The starting design is an antibody Fv modelled against a methionine–tRNA ligase from the Patescibacteria group, possibly a single domain of the enzyme. Both its heavy chain (HC) and its light chain (LC) touch the target. All structures and effects described here come from computational prediction, and real binding may differ.

Target sequence: MTIKQKPNVSYDDFLKLDLRVGTIVSADDLENSNKLIKMIVDDGGDKRQIIAGIKKQYKVEDLVGKQVVFIANLEPREIAGLVSNGMILASHTGDDLPVVLIPERAVPDGSQIS

Starting design: VH: EVQLQQSGPELVQPGASVKISCKTSGYTFTDEYMHWVKQSHGKSLEWIGGIDPEDGGASYKQSFKDKATLTVDKSSSTAYMELNSLTSEDSAVYYCATSIFGYWGQGTLVTVSA VL: DILLTQSPAILSVSPGERVSFSCRASQSLGSYFHWFQQRINGSPRLLIEYVNKPRSGIPSRFSGSGSGTDFTLTINSVESEDIADYYCQQILGIVKTFGSGTKLEIK

A model of the two together, with the target as the first chain:
Amino acid sequence: MTIKQKPNVSYDDFLKLDLRVGTIVSADDLENSNKLIKMIVDDGGDKRQIIAGIKKQYKVEDLVGKQVVFIANLEPREIAGLVSNGMILASHTGDDLPVVLIPERAVPDGSQIS
Amino acid sequence: EVQLQQSGPELVQPGASVKISCKTSGYTFTDEYMHWVKQSHGKSLEWIGGIDPEDGGASYKQSFKDKATLTVDKSSSTAYMELNSLTSEDSAVYYCATSIFGYWGQGTLVTVSA
Amino acid sequence: DILLTQSPAILSVSPGERVSFSCRASQSLGSYFHWFQQRINGSPRLLIEYVNKPRSGIPSRFSGSGSGTDFTLTINSVESEDIADYYCQQILGIVKTFGSGTKLEIK
């Protein structure tokens, strides 16, 4: 199995990404969606709305309280008519099975990722 | 530069339909949700609905569900709103706007007269 | 639908004065709140996004503040070019709503 590497990026380009740890403080199923969950993620300073396609792998009740790794400075997107600010990082292996990335042990919300 | 160029003014009779266009340039059309907003003379702004240009999925304010139909043409980077069964209550300026309402068209005046 | 109540309907001030616009929401919005300016015969223009973040090119005399259900737009020294209608907007839900607007007049 060969996965083609993307072109190299500079270290300065990597530093433009604001990657943080945040806690999911609420989660709601989206009506008429089999894929999307609306979450509020708290990074110790801001609470933000993030829409993610993780419903096949996660129930809303199992998400609340979970720490996740997310990018904080992604341009806003509207997904199913809802504003999403940032993106929770997840592994993707084939269709329909994202697995969120979490810190190996609990850390303060807002912890930077490098 | 992001630009949203709307079609020109419409003078129509009650009972008719009108289709307003919003031609976009300066960004990737399918990356941005498109919104439509009504402004009656001397009155506030009222959201009509929005559409995801990628898949054509649309959401509407309840009061507009039987009045407006939103569509897109990806090949021309153009969004459309059709208003049916026009009455004098539909006389207004209609705007298109990008995701999070960052950029707006110049507006299209629709006048419904007897 | 989330209701936005703007007050007052009209603000009449002298050049150089500080002016504040009020908008109150029927439920907590977090940061999902915008301010718009609309000059006569113009399209709405996004001034302040996400409560307190000015858009690129907006003069520094404009600022936004507030949280929860109460939001304020402030012009710290009004200029004649600021004559316009000002609208608040919530973008929290699928259905977006605007306030009824406040007209700024210069005496």

Numbering runs sequentially along each chain and follows no antibody scheme. Binder residues are labelled HC or LC, and all others belong to the target.

The Fv sits over a stretch of the target from Pro76 to Asn85. Glu78 accepts hydrogen bonds from HC His35 and HC Ser99, forms a salt bridge with LC Lys96 and also contacts HC Tyr33 and the backbone of HC Ile100. The side chain of HC Ile100 rests against Pro76 and Val83, LC Ile91 against Val83, and LC Ile94 against Leu82. LC Tyr32 reaches across Gln49, Val83 and Asn85, while LC Tyr50 lies beside Pro76 and hydrogen-bonds to Asn85. Each variant is built on, and compared with, the best design so far, called the incumbent.

LC Tyr50Lys, in CDR-L2, is predicted to destabilize the complex. The tyrosine lay against Pro76 and Asn85 and hydrogen-bonded to the latter, whereas lysine only grazes Asn85. HC Ile100 also loses touch with Pro76 and Val83. A flexible, charged chain is probably a poor substitute for a flat ring beside these nonpolar residues. The starting design remains the incumbent.

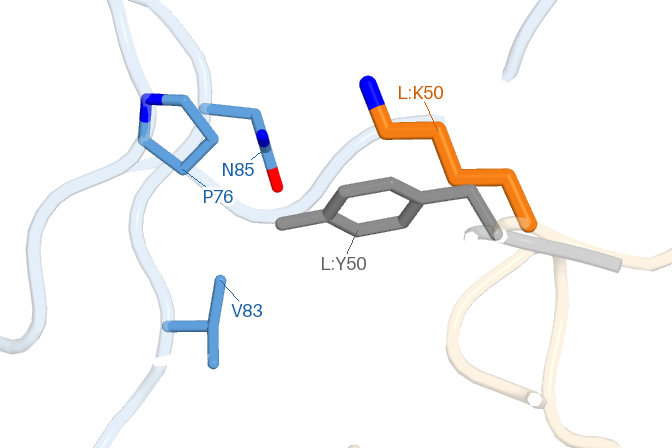
LC Tyr50Lys near Pro76, Val83 and Asn85, with the old side chain in gray, the new one in orange and target residues in blue. The close-ups each come from a single predicted structure, whose polar contacts are dashed; some don't hold up in repeat predictions, and the text doesn't count them.

LC Tyr50Gln is expected to destabilize the complex as well. Glutamine could in principle hydrogen-bond to Asn85, but it makes only faint contact with that residue and Pro76. Since a neutral side chain also fares worse, the loss of the ring seems a likelier explanation than charge alone. LC Tyr50 stays.

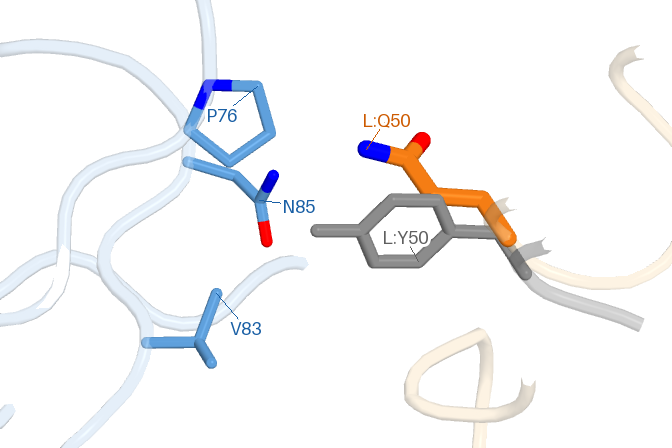
LC Tyr50Gln with target Pro76, Val83 and Asn85.

HC His35Lys, in CDR-H1, is predicted to destabilize the complex severely. The histidine sat against Glu78 and hydrogen-bonded to it. Lysine might seem a natural partner for a glutamate, but the variant yields no reliable binding arrangement, so its contacts cannot be read. Perhaps the site needs a compact, well-oriented hydrogen-bonding group more than a positive charge. The mutation is dropped.

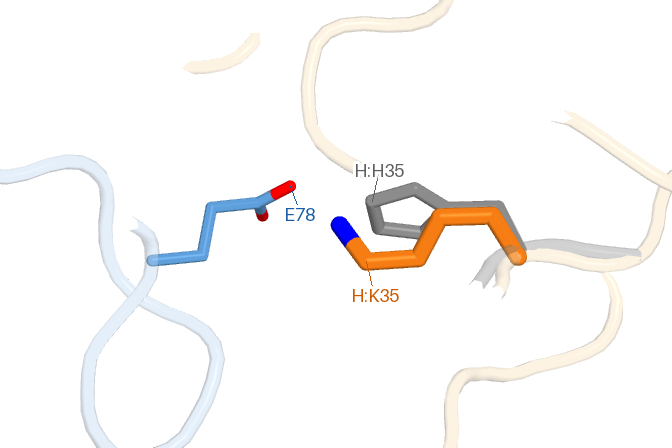
HC His35Lys and target Glu78, with the variant laid onto the earlier design's pose.

LC Tyr50Phe is predicted to stabilize the complex. Removing the hydroxyl gives up the hydrogen bond to Asn85, and the ring now contacts Pro76 and Val83, although HC Ile100 loses its own contact with Val83. Together with the lysine and glutamine results, this suggests that the position is valuable for covering nonpolar surface and that the hydrogen bond is dispensable. This variant becomes the incumbent.

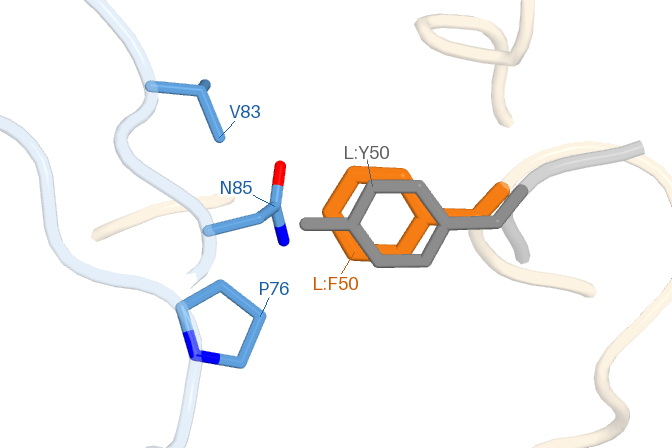
LC Tyr50Phe with target Pro76, Val83 and Asn85.

Combining LC Phe50Tyr with LC Ile91Gln, in CDR-L3, is predicted to destabilize the complex strongly. The Fv adopts a different pose. The restored tyrosine regains its hydrogen bond to Asn85, while the glutamine leaves Val83 and hydrogen-bonds to Asp46. The reversion alone would only undo the previous gain, so the larger loss suggests a further cost from placing a polar group where isoleucine met Val83. Neither mutation is kept.

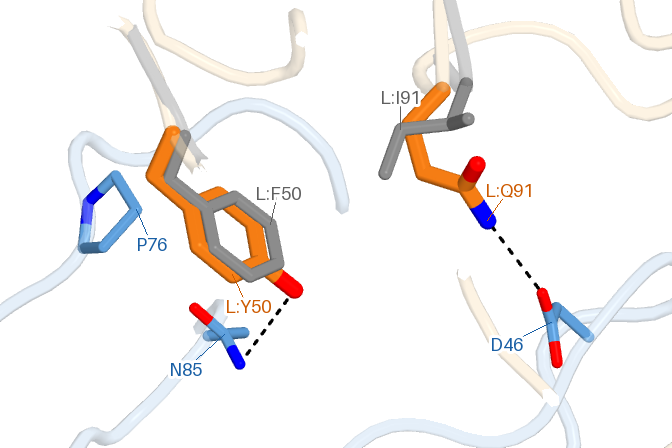
LC Phe50Tyr and LC Ile91Gln with target Asp46, Pro76 and Asn85, the old binder laid onto the new pose.

With HC Ser99Asp, in CDR-H3, the prediction is a less stable complex. In the incumbent, the serine hydrogen-bonds to both the side chain and the backbone of Glu78. Aspartate keeps the backbone bond and touches Arg77, but brings its negative charge close to that of Glu78. Repulsion plausibly outweighs the added contact, and the incumbent stands.

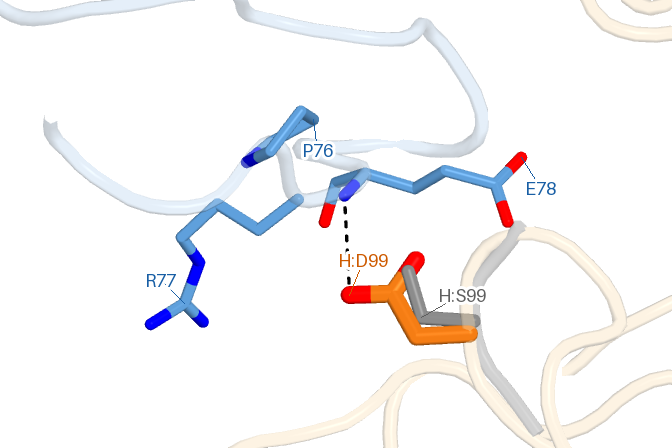
HC Ser99Asp with target Pro76, Arg77 and Glu78.

LC Ile94Arg, in CDR-L3, is expected to destabilize the complex. The isoleucine touched only Leu82. Arginine keeps that contact, adds Gly81 and hydrogen-bonds to the backbone of Ala80, while HC Ser99 loses its bond to the Glu78 side chain. The extra contacts may not repay the cost of taking a charged group partly out of water beside a leucine. LC Ile94 is retained.

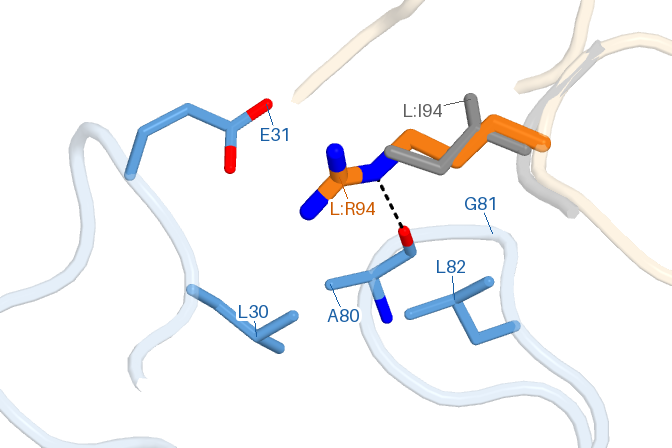
LC Ile94Arg with target Leu30, Glu31, Ala80, Gly81 and Leu82.

HC Gly57Glu, in CDR-H2, leaves the predicted stability essentially unchanged. Neither residue makes a lasting contact with the target, so the new charge has no evident partner. LC Phe50 picks up a contact with Asn85, to no apparent benefit. The mutation is not adopted.

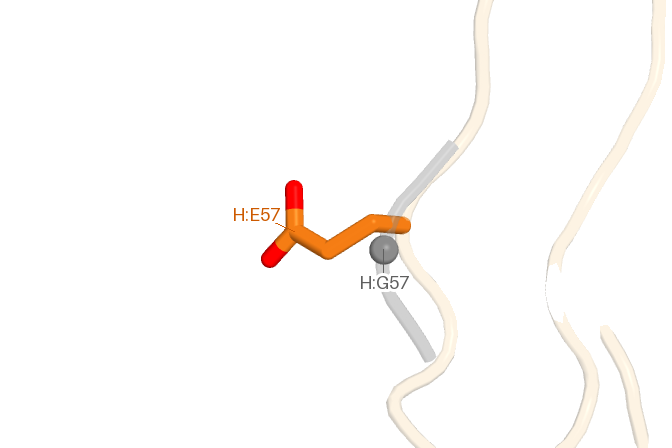
HC Gly57Glu, with no target residue close enough to be drawn.

Together, HC Ser99Gly and LC Pro54Leu are predicted to stabilize the complex. Glycine gives up the serine's hydrogen bonds to Glu78, and LC position 54, in CDR-L2, has no consistent target contact before or after. The gains appear elsewhere: HC Tyr33 hydrogen-bonds to the backbone of Gly81, and HC Ile100 trades its backbone bond to Glu78 for close contact with Arg77 and Glu78. Glycine may let CDR-H3 settle differently, but the two mutations are never tested apart, so neither can take the credit. Both enter the new incumbent.

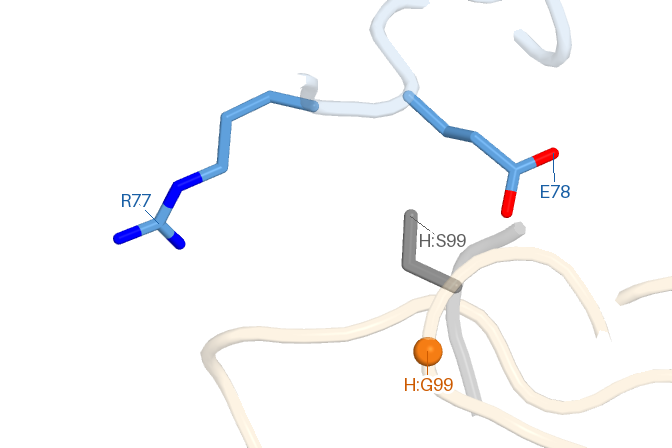
HC Ser99Gly with target Arg77 and Glu78.

LC Gly30Phe, in CDR-L1, is expected to stabilize the complex. Where glycine made no sustained contact, the ring lies against Ile40 and Lys47, on the target's strands. Isoleucine and the hydrocarbon stem of a lysine both suit an aromatic neighbour, so the gain probably comes from covering additional nonpolar surface. The mutation is carried forward.

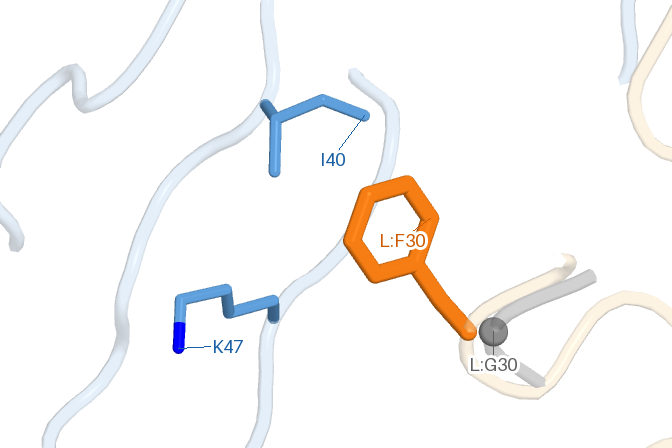
LC Gly30Phe with target Ile40 and Lys47.

For LC Leu92Phe, in CDR-L3, predicted stability is about the same. The backbone hydrogen bond to Gln49 persists, and the ring adds contacts with Ile40 and Gln49. These contacts do not explain the lack of gain, though LC Phe30 already covers part of Ile40 and may leave little to add. The incumbent keeps LC Leu92.

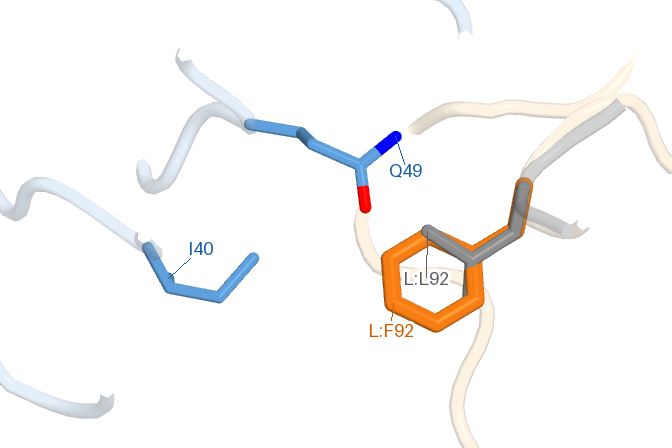
LC Leu92Phe with target Ile40 and Gln49.

The pair LC Phe30Ser and LC Phe50Tyr is predicted to destabilize the complex greatly. Serine loses Ile40 and scarcely reaches Lys47, while tyrosine only brushes Pro76, Val83 and Asn85. HC Ile100 loses Arg77, though LC Ile94 gains Gly81. The cost cannot be divided between the mutations, but it fits the earlier gains from each phenylalanine. Both phenylalanines stay.

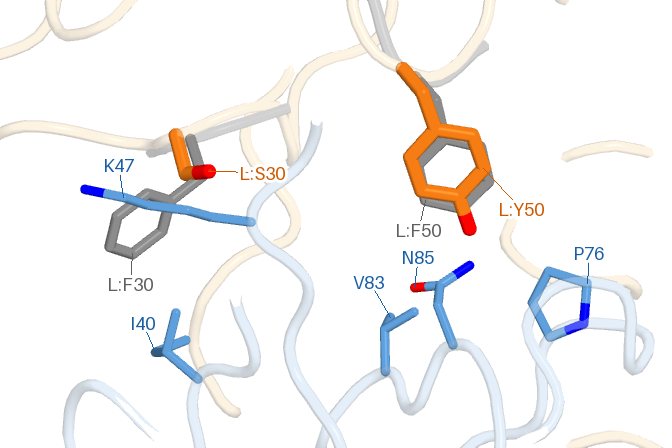
LC Phe50Tyr and LC Phe30Ser with target Ile40, Lys47, Pro76, Val83 and Asn85.

LC Ile91Thr with LC Lys96Leu, both in CDR-L3, gives a large predicted destabilization. Threonine still touches Val83, but leucine cannot reproduce the lysine's hydrogen bond to the Gly81 backbone and makes no regular contact. The losses spread: HC Tyr33 no longer bonds to Gly81, LC Leu92 no longer bonds to Gln49, and LC Ile94 leaves Leu82. The lysine may help hold this region in place, although the smaller, more polar threonine could share the blame. The incumbent is unchanged.

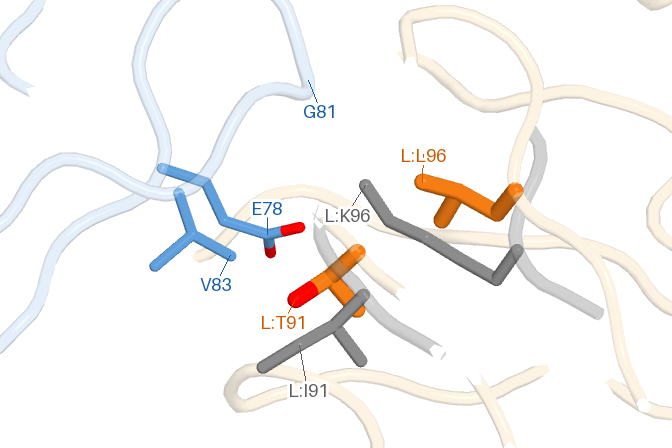
LC Ile91Thr and LC Lys96Leu with target Glu78, Gly81 and Val83.

HC Ile100Glu, in CDR-H3, is predicted to destabilize the complex. The isoleucine now spans Pro76, Arg77, Glu78 and Val83, and glutamate retains only Pro76 while placing a like charge near Glu78. LC Lys96 regains a salt bridge to Glu78 that the incumbent lacks, but this does not compensate. Lost packing and repulsion probably both contribute, and the mutation is discarded.

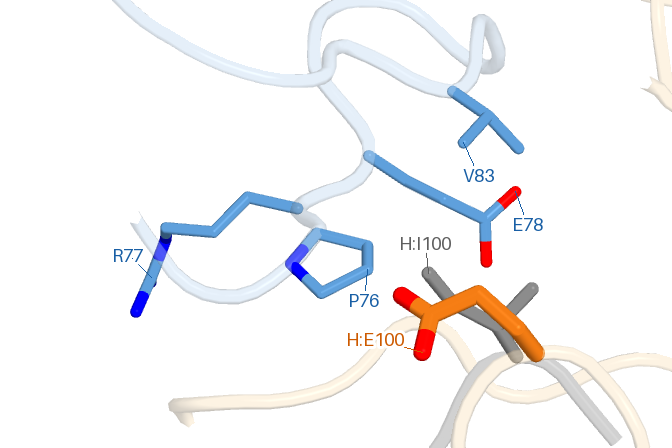
HC Ile100Glu with target Pro76, Arg77, Glu78 and Val83.

Making HC Tyr33His and LC Tyr32His together is expected to destabilize the complex. HC His33 still touches Glu78 but loses the tyrosine's hydrogen bonds to the backbone of Ala80 and Gly81. LC His32 keeps Gln49 and Val83 but loses Arg48 and the hydrogen bonds to Asn85 and the Gln49 backbone. Gains nearby, including a bond from LC Ser31 to the Lys47 backbone, fall short. Histidine probably lacks the reach of tyrosine, though either site could account for the result. Both tyrosines are kept.

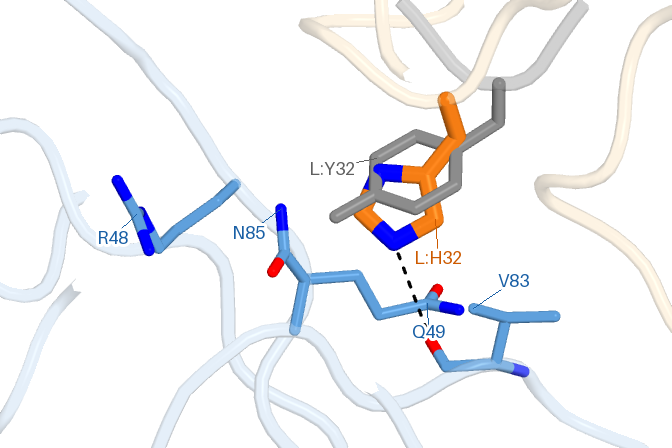
LC Tyr32His with target Arg48, Gln49, Val83 and Asn85.

HC His35Tyr paired with LC Tyr32Asp is also predicted to destabilize the complex. HC Tyr35 preserves the histidine's contact and hydrogen bond with Glu78, whereas LC Asp32 retains only the bond to Asn85. HC Ile100 loses Glu78, while LC Lys96 forms its salt bridge and LC Leu92 gains side-chain contact with Gln49. The contacts point toward the missing CDR-L1 ring as the likelier cause, but the mutations are not separated. The incumbent holds.

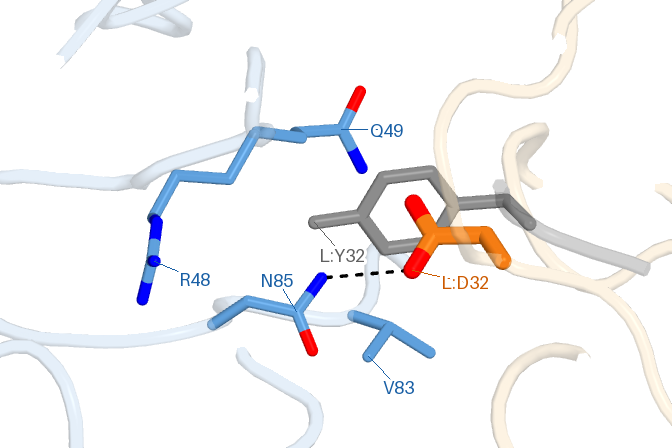
LC Tyr32Asp with target Arg48, Gln49, Val83 and Asn85.

HC Ile100Phe lowers the predicted stability of the complex. The ring touches the same residues as the isoleucine, namely Pro76, Arg77, Glu78 and Val83, but LC Phe50 loses its contact with Val83. The two rings may crowd each other on a small patch, which would make shape as important as hydrophobicity here. HC Ile100 stays.

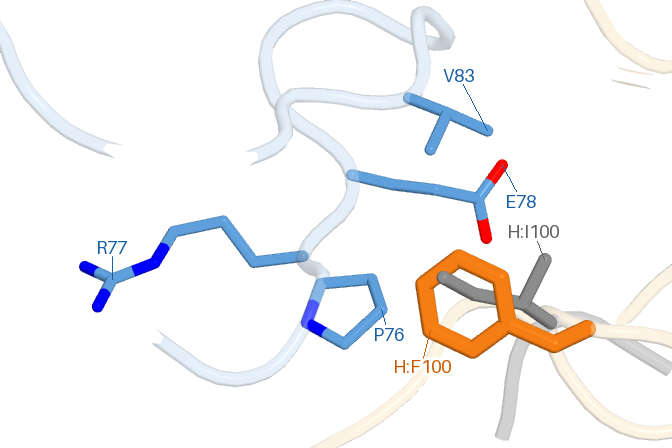
HC Ile100Phe with target Pro76, Arg77, Glu78 and Val83.

The best design overall carries HC Ser99Gly, LC Gly30Phe, LC Tyr50Phe and LC Pro54Leu. It is predicted to form a much more stable complex than the starting design, and its interface is modelled with confidence.

Final design: VH: EVQLQQSGPELVQPGASVKISCKTSGYTFTDEYMHWVKQSHGKSLEWIGGIDPEDGGASYKQSFKDKATLTVDKSSSTAYMELNSLTSEDSAVYYCATGIFGYWGQGTLVTVSA VL: DILLTQSPAILSVSPGERVSFSCRASQSLFSYFHWFQQRINGSPRLLIEFVNKLRSGIPSRFSGSGSGTDFTLTINSVESEDIADYYCQQILGIVKTFGSGTKLEIK

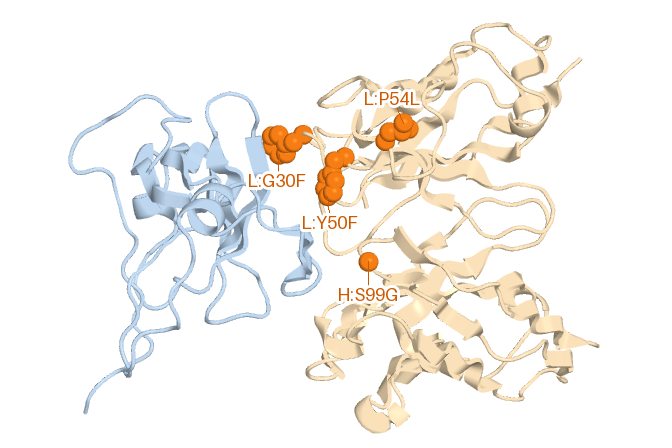
The whole final complex, with the target in pale blue, the binder in pale orange and the side chains that differ from the start as orange spheres.

The predictions favor a binder that covers two nonpolar patches on this target. At Pro76 and Val83, they prefer phenylalanine at LC 50 beside isoleucine at HC 100, with LC Ile91 also meeting Val83. At Ile40 and Lys47, they favor phenylalanine at LC 30, and another ring at LC 92 adds no clear benefit. Nearby, Leu82 is better served by isoleucine than by arginine at LC 94.

The favored polar contacts come from HC His35 to Glu78, from HC Tyr33 and LC Lys96 to the backbone around Gly81, and from LC Tyr32 to Gln49 and Asn85, although the evidence for the last three residues comes only from paired mutations. Glycine at HC 99 is favored in combination with leucine at LC 54. The predictions argue against acidic side chains near Glu78, lysine at HC 35, polar replacements at LC 50 or LC 91, and a bulkier ring at HC 100. Throughout, they reward close nonpolar fit more reliably than an added hydrogen bond or salt bridge.